# Substitutions in a nanobody against a DUF86 protein

The target is a DUF86 domain-containing protein, with this sequence: MSEKGLEREWRFYIDDMVGFGEKVLSYTDGLDQIGFLNDDLIYDATLRNLELIGEAATRIPDEVRQRYPEVPWRLIIATRNRLIHAYLGIDEDTVWSIIQDNVPELLEYLKTIRNESKVDISTENDLFD

The site is mostly helical, a hydrophobic patch bordered by charged side chains. The starting nanobody reaches it mainly through CDR3, with help from CDR1, and reads: EVQLVESGGGLVQPGGSLRLSCAASGRTSSIKVMAWYRQAPGKGRELVAGILNNGKTDYADSVKGRFTISRDNAKNTLYLQMNSLRPEDTAVYYCAAVFWFMLGDDIYLAENLQYWGQGTLVTVSS

Predicted starting complex, target first:
């Protein structure tokens, strides 16, 4: 992948992560843990979006991850890797804690990255792609 | 960002006690796992004790019954009470933390800890 395509593509994956995280929060809004666990459609849709956050994170180049070390990239990806095998059983208390505590804070970091990357990259090629 | 600063190390005789502290600053409300690690000269870094934000603790076999990990959430401070110290407890002790909740059994692997302190030296000798 060219350097220009690489810089353009990773910003799309940051935007994807933000969108997936916002869906996680939207789907679980107003629920407690029992309500979340007892609604199969919300449960499945939420876990899918948690997985998708990690999938998009795998597409972020290592150079970009090193630029933003405050995002726990390794742990986000590890969450996705565990969720792929959720049918074998999963720690539902921990999943709920990720939704309630980790996802909101991750979104805050990601939105900061999105705004900072726009300032850091100001070539006309990036603006017109 | 989180910064961790250890204190309380020093020289102590065998059988003595020390209390280590780890002051956390920054976005500390997000810390989910905290742990103490130690590294003796010429050896790898090893887990001493860990504590989850739900209060669950875990200890290395070599320190069970002698060391107690605790956490004061109001002060954002992690403690390690070390009693009945032995010469083999001599090491640099490190505080570590992560703010992402961990799915699975490997929560105390050192590579999963996001933040580390600078370390505090504990020397146990006559």

All structures here are predicted, and every verdict on binding is computed from their interfaces rather than measured. Residues are numbered sequentially along each chain, not by an antibody scheme. Each candidate is built on the best design so far, the baseline, and compared with it.

## F101N

In CDR3, F101 lies against target S97, I98 and D101, and its backbone hydrogen-bonds to target N102. Assuming the binder acquires F101N, the complex is predicted to be less stable. No reliable pose emerges, but a small amide probably cannot replace the ring's packing.

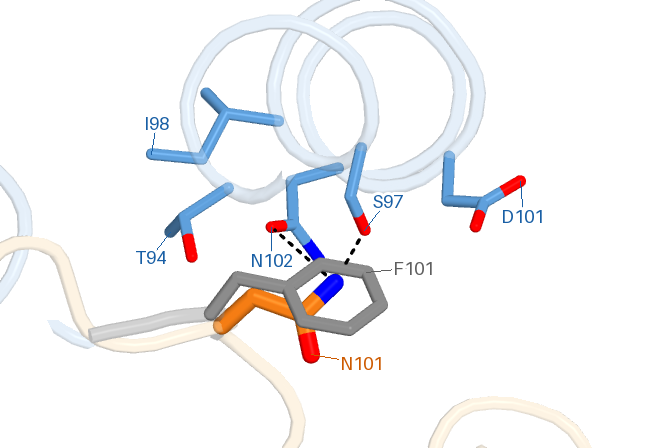
F101N beside target S97, I98, D101 and N102, with the old side chain gray, the new one orange and target residues blue. Here and below, any dashes link polar atoms that lie close in one sampled model; only those that persist from model to model count as bonds in the text.

## K32H, W100T and E111Y

K32 in CDR1 forms a salt bridge with target D101. In CDR3, W100 nestles among target P72, L75, I76, I98, N102 and L106 and hydrogen-bonds to T79, while the binder's E111 rests on target R74. This variant is predicted to bind less avidly than the baseline. Its placement is uncertain, and this candidate alone cannot apportion the blame.

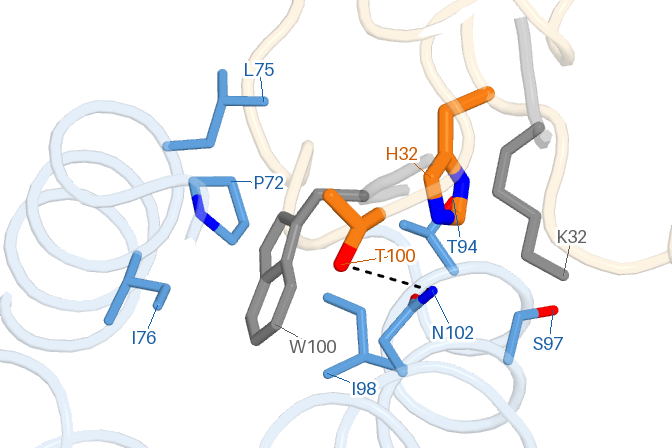
W100T and K32H, with target P72, L75, I76, I98 and N102.

## E111Y

Here only E111, the glutamate against target R74, changes. With E111Y, the modelled binder appears to hold the target less tightly. There is no trustworthy pose to inspect, though losing a negative charge beside an arginine is a plausible cost.

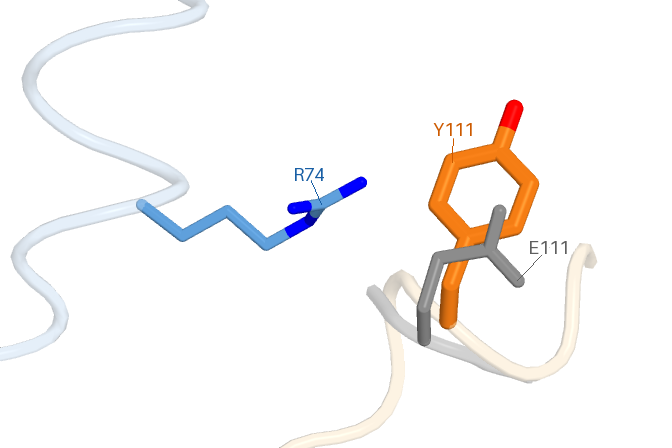
E111Y, laid onto the earlier design's pose, beside target R74.

## W100N

This substitution replaces the indole that spans the target's hydrophobic patch and bonds to T79. Should the binder acquire W100N, the complex is expected to lose stability. The variant cannot be placed with confidence. Asparagine can donate a hydrogen bond, but presumably lacks the reach and nonpolar surface needed here.

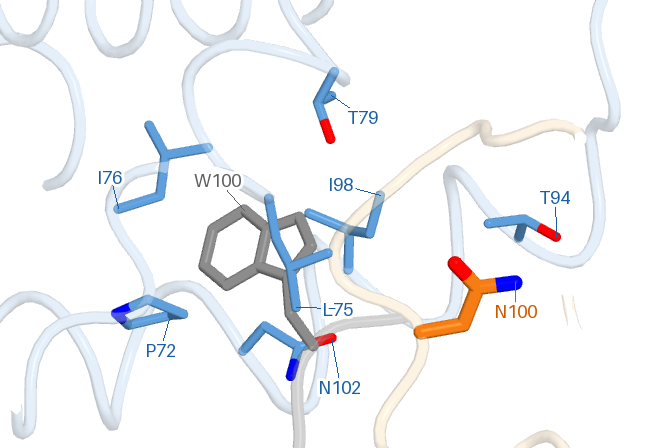
W100N among target P72, L75, I76, T79, I98 and L106.

## N112H

N112 in CDR3 hydrogen-bonds to target R74 and leans on L75. The N112H variant is expected to bind about as well as the baseline. Histidine keeps the L75 contact without the R74 bond, and a few contacts elsewhere lapse, including binder S30 to target E105. These interactions may matter little. The starting design remains the baseline.

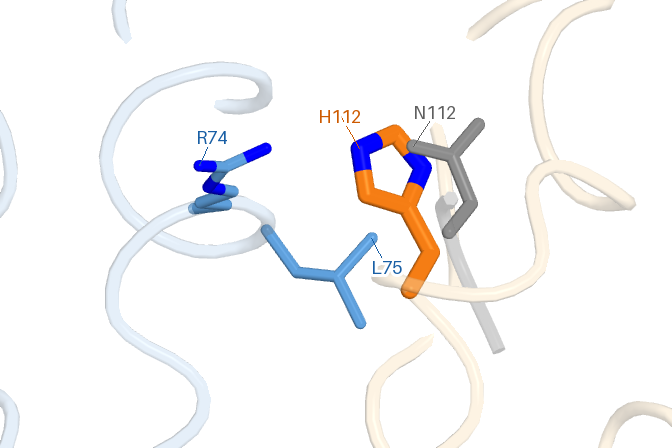
N112H next to target R74 and L75.

## I107R

I107 in CDR3 has no consistent contact with the target. With I107R, the binder is predicted to bind more tightly. The arginine forms a salt bridge with D91 in a target loop, so the gain plausibly comes from pairing with that acid. Elsewhere, binder R27 and K32 gain salt bridges to target E70 and E105 respectively, although the S30 bond is lost. I107R is carried forward.

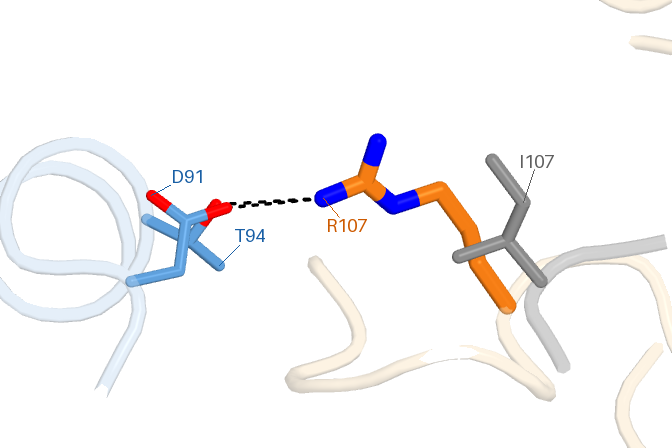
I107R with target D91 and T94.

## F101W

In this baseline, F101 covers target S97, D101 and N102. If the binder takes on F101W, the computed complex is less stable. No dependable pose results. As asparagine also loses ground, the position seems to want a ring of about phenylalanine's size.

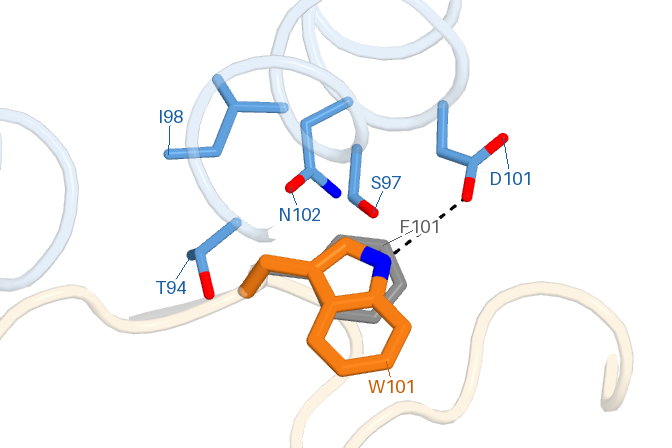
F101W alongside target S97, I98, D101 and N102.

## V98A

V98, near the start of CDR3, sits against target L75. The V98A variant is predicted to bind more avidly than the baseline, and it is kept. Alanine only grazes L75, and binder Q114 loses its bond to the backbone of target E70, so the contacts do not explain the gain. Perhaps a smaller residue lets the loop settle better.

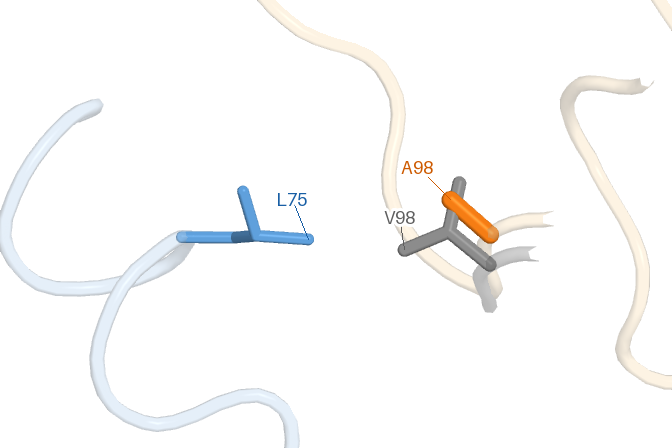
V98A beside target L75.

## F99T

F99 in CDR3 now engages the target only through a backbone hydrogen bond to N102. With F99T, the binder is predicted to bind far more tightly. That bond persists, while binder G104 gains a backbone bond to target D91 and binder R27 settles against target E70. Removing a bulky, little-used ring may let CDR3 seat more closely. F99T joins the baseline.

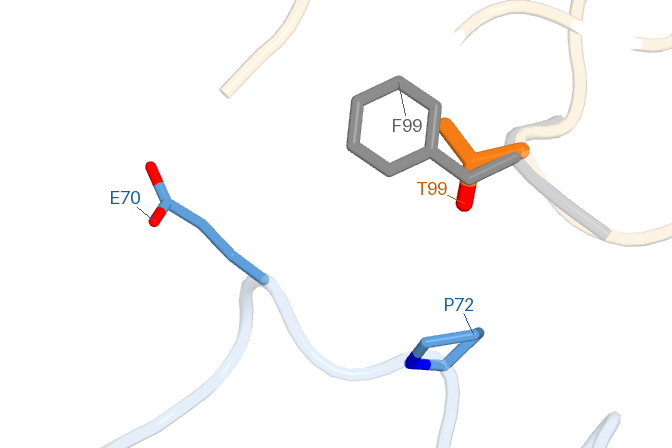
F99T with target E70 and P72.

## N53H, M102W and G104V

N53 in CDR2 hydrogen-bonds to target D101. In CDR3, M102 lies across target L75 and A78, and G104 makes its backbone bond to target D91. Assuming the binder acquires all three substitutions, the complex is predicted to be far less stable. No convincing pose is found. Added bulk could crowd the interface, but the individual effects cannot be separated.

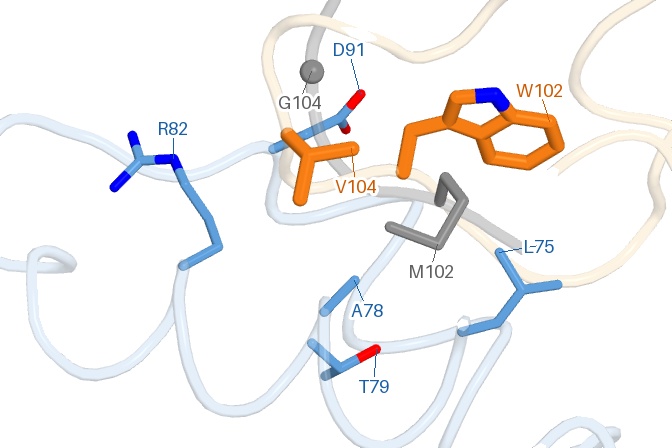
M102W and G104V, with target L75, A78, R82 and D91.

## M102Y

This time only M102, the methionine over target L75 and A78, is replaced. The M102Y variant is expected to bind much less avidly than the baseline. Tyrosine merely brushes target L75, A78 and T94. Binder L103 and D106 lose their polar links to target R82, and binder G104 its bond to D91, suggesting that the rigid ring displaces the neighbouring loop.

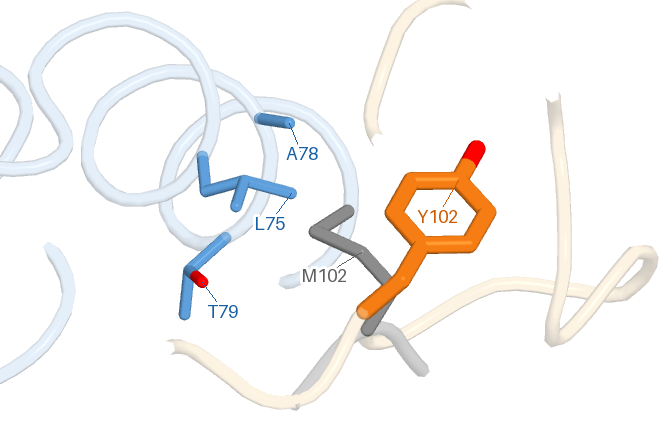
M102Y near target L75, A78 and T79.

## M102L

Leucine now takes the place of M102 against target L75 and A78. With M102L, predicted binding is less tight. Leucine retains L75 but not A78, and the bond from binder G104 to target D91 again disappears. Methionine's long, unbranched chain probably follows this surface better than a branch or a ring.

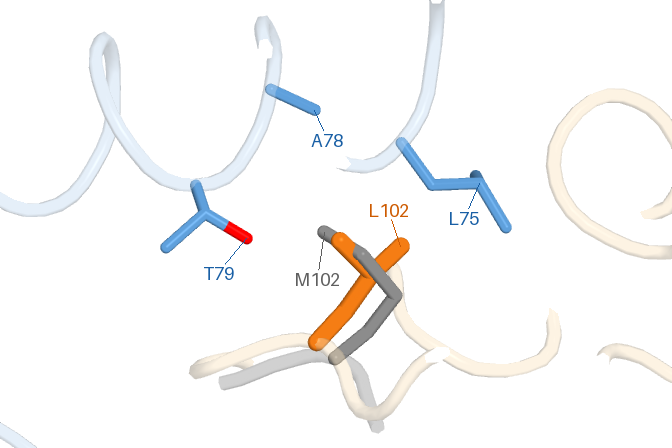
M102L near target L75, A78 and T79.

## G104Y, R107K and Q114F

Within CDR3, G104 bonds to target D91, R107 engages target D91 and T94, and Q114 touches target L75. Given these three substitutions, the complex is expected to be much less stable. Tyrosine finds target A78 and R82, lysine keeps the D91 salt bridge without the T94 bond, and phenylalanine makes no lasting contact. Binder M102 also loses its packing. The tyrosine may be competing with it for A78, although no substitution is tested alone.

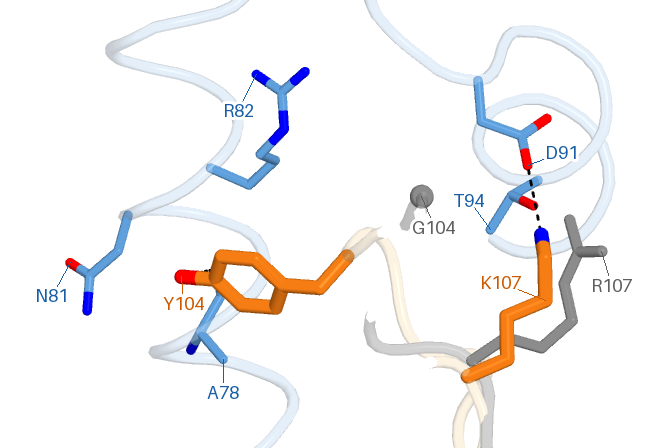
G104Y and R107K, with target A78, R82, D91 and T94.

## W100Y

W100 still occupies the target's hydrophobic patch and bonds to T79. The W100Y variant is predicted to bind far less avidly than the baseline. Its pose is unresolved, but together with the asparagine result, this suggests that the site needs the indole's particular size and hydrogen-bond geometry, beyond simple aromaticity.

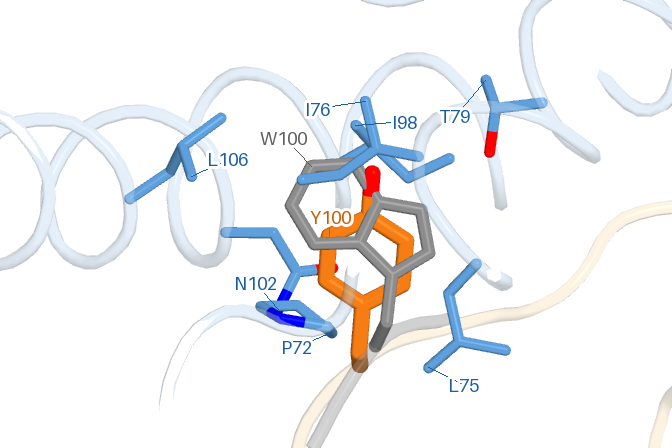
W100Y among target P72, L75, I76, T79, I98 and L106.

## K32R, D105S and A110P

K32 now rests on target D101 and pairs with target E105. In CDR3, D105 only skims target R82, and A110 has no persistent contact. With these substitutions, the binder is predicted to bind more tightly, and all three are kept. The contacts are essentially unchanged and offer no explanation. Proline might stiffen the loop, or arginine and serine might improve the charge match, but none can be credited individually.

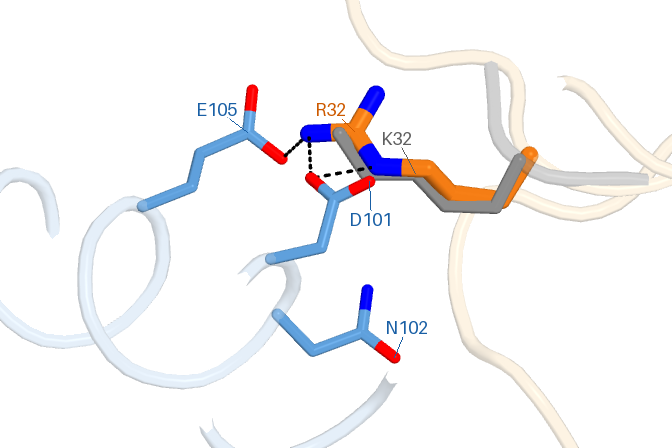
K32R with target D101, N102 and E105.

## F101W on the current baseline

F101 still lies on target S97, D101 and N102, though its own loop has changed. Assuming the binder acquires F101W here, the computed complex is far less stable. Tryptophan contacts target S97 and I98 and hydrogen-bonds to D101, but binder L103 and G104 let go of target D91, and binder S30 of target Y109. The larger ring seems to gain a local bond at the expense of the wider fit.

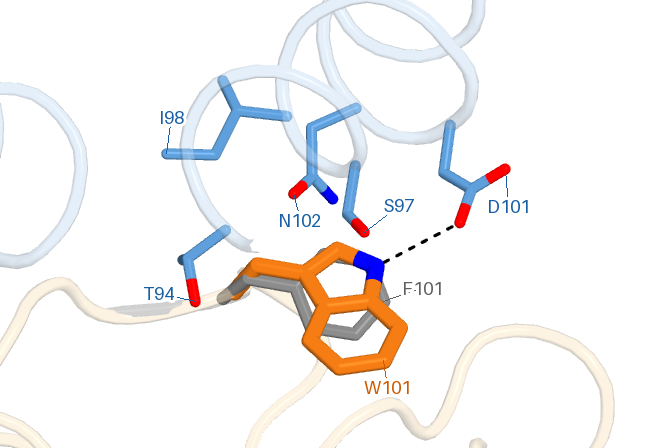
F101W with target T94, S97, I98, D101 and N102.

## L103D

L103 in CDR3 tucks against target R82, L83, D91, T94 and V95. The L103D variant is expected to bind less avidly than the baseline. Aspartate gains a salt bridge to R82 and a bond to the backbone of D91, but sits near that residue's negative charge and gives up most of the packing. Those costs probably outweigh the new polar contacts.

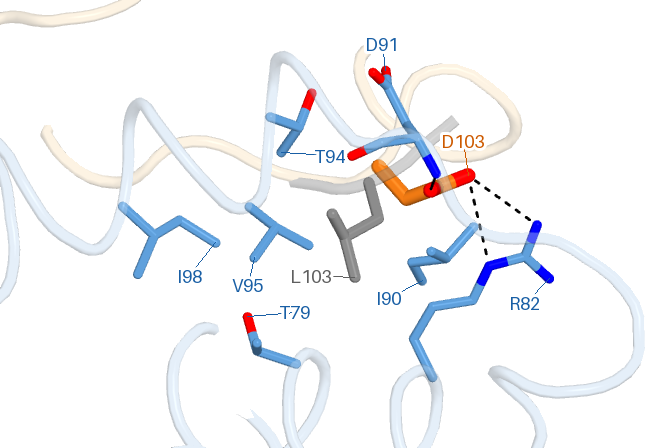
L103D among target R82, D91, T94 and V95.

## What this target wants from a binder

The best design carries K32R, V98A, F99T, D105S, I107R and A110P. Its interface is confidently modelled, and it is predicted to bind far better than the start. Its sequence is: EVQLVESGGGLVQPGGSLRLSCAASGRTSSIRVMAWYRQAPGKGRELVAGILNNGKTDYADSVKGRFTISRDNAKNTLYLQMNSLRPEDTAVYYCAAATWFMLGSDRYLPENLQYWGQGTLVTVSS

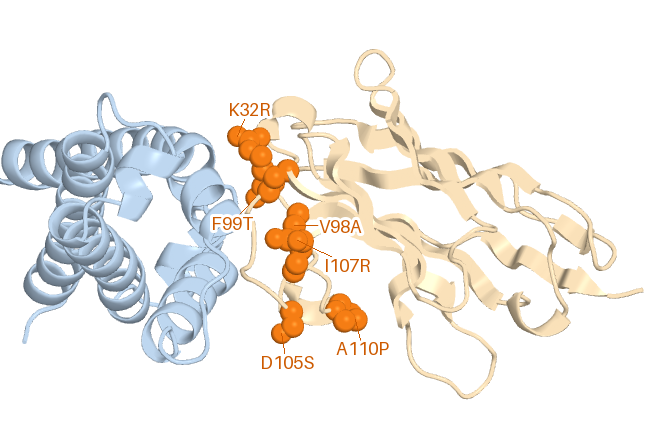
The whole final complex, with the target pale blue, the binder pale orange and side chains that differ from the start as orange spheres.

The predictions favor a closely fitted hydrophobic stretch in CDR3. That means tryptophan at 100 for the patch around target L75 and I98, phenylalanine at 101 against target S97 and D101, methionine at 102 across target L75 and A78, and leucine at 103 toward target L83 and V95.

Around this core, they favor complementary charges: arginine at 107 for target D91, a basic residue at 32 for target E105, and glutamate at 111 beside target R74. Just before the core, the smaller alanine at 98 and threonine at 99 are preferred, while position 112 tolerates histidine. Glycine at 104 looks worth keeping for its backbone bond to target D91, though it is only ever replaced in combination.

The substitutions to avoid, on these predictions, are small polar residues at 100, 101 or 103, and even conservative changes of shape from 100 to 102. A new hydrogen bond or salt bridge there need not repay the packing and neighbouring contacts it costs.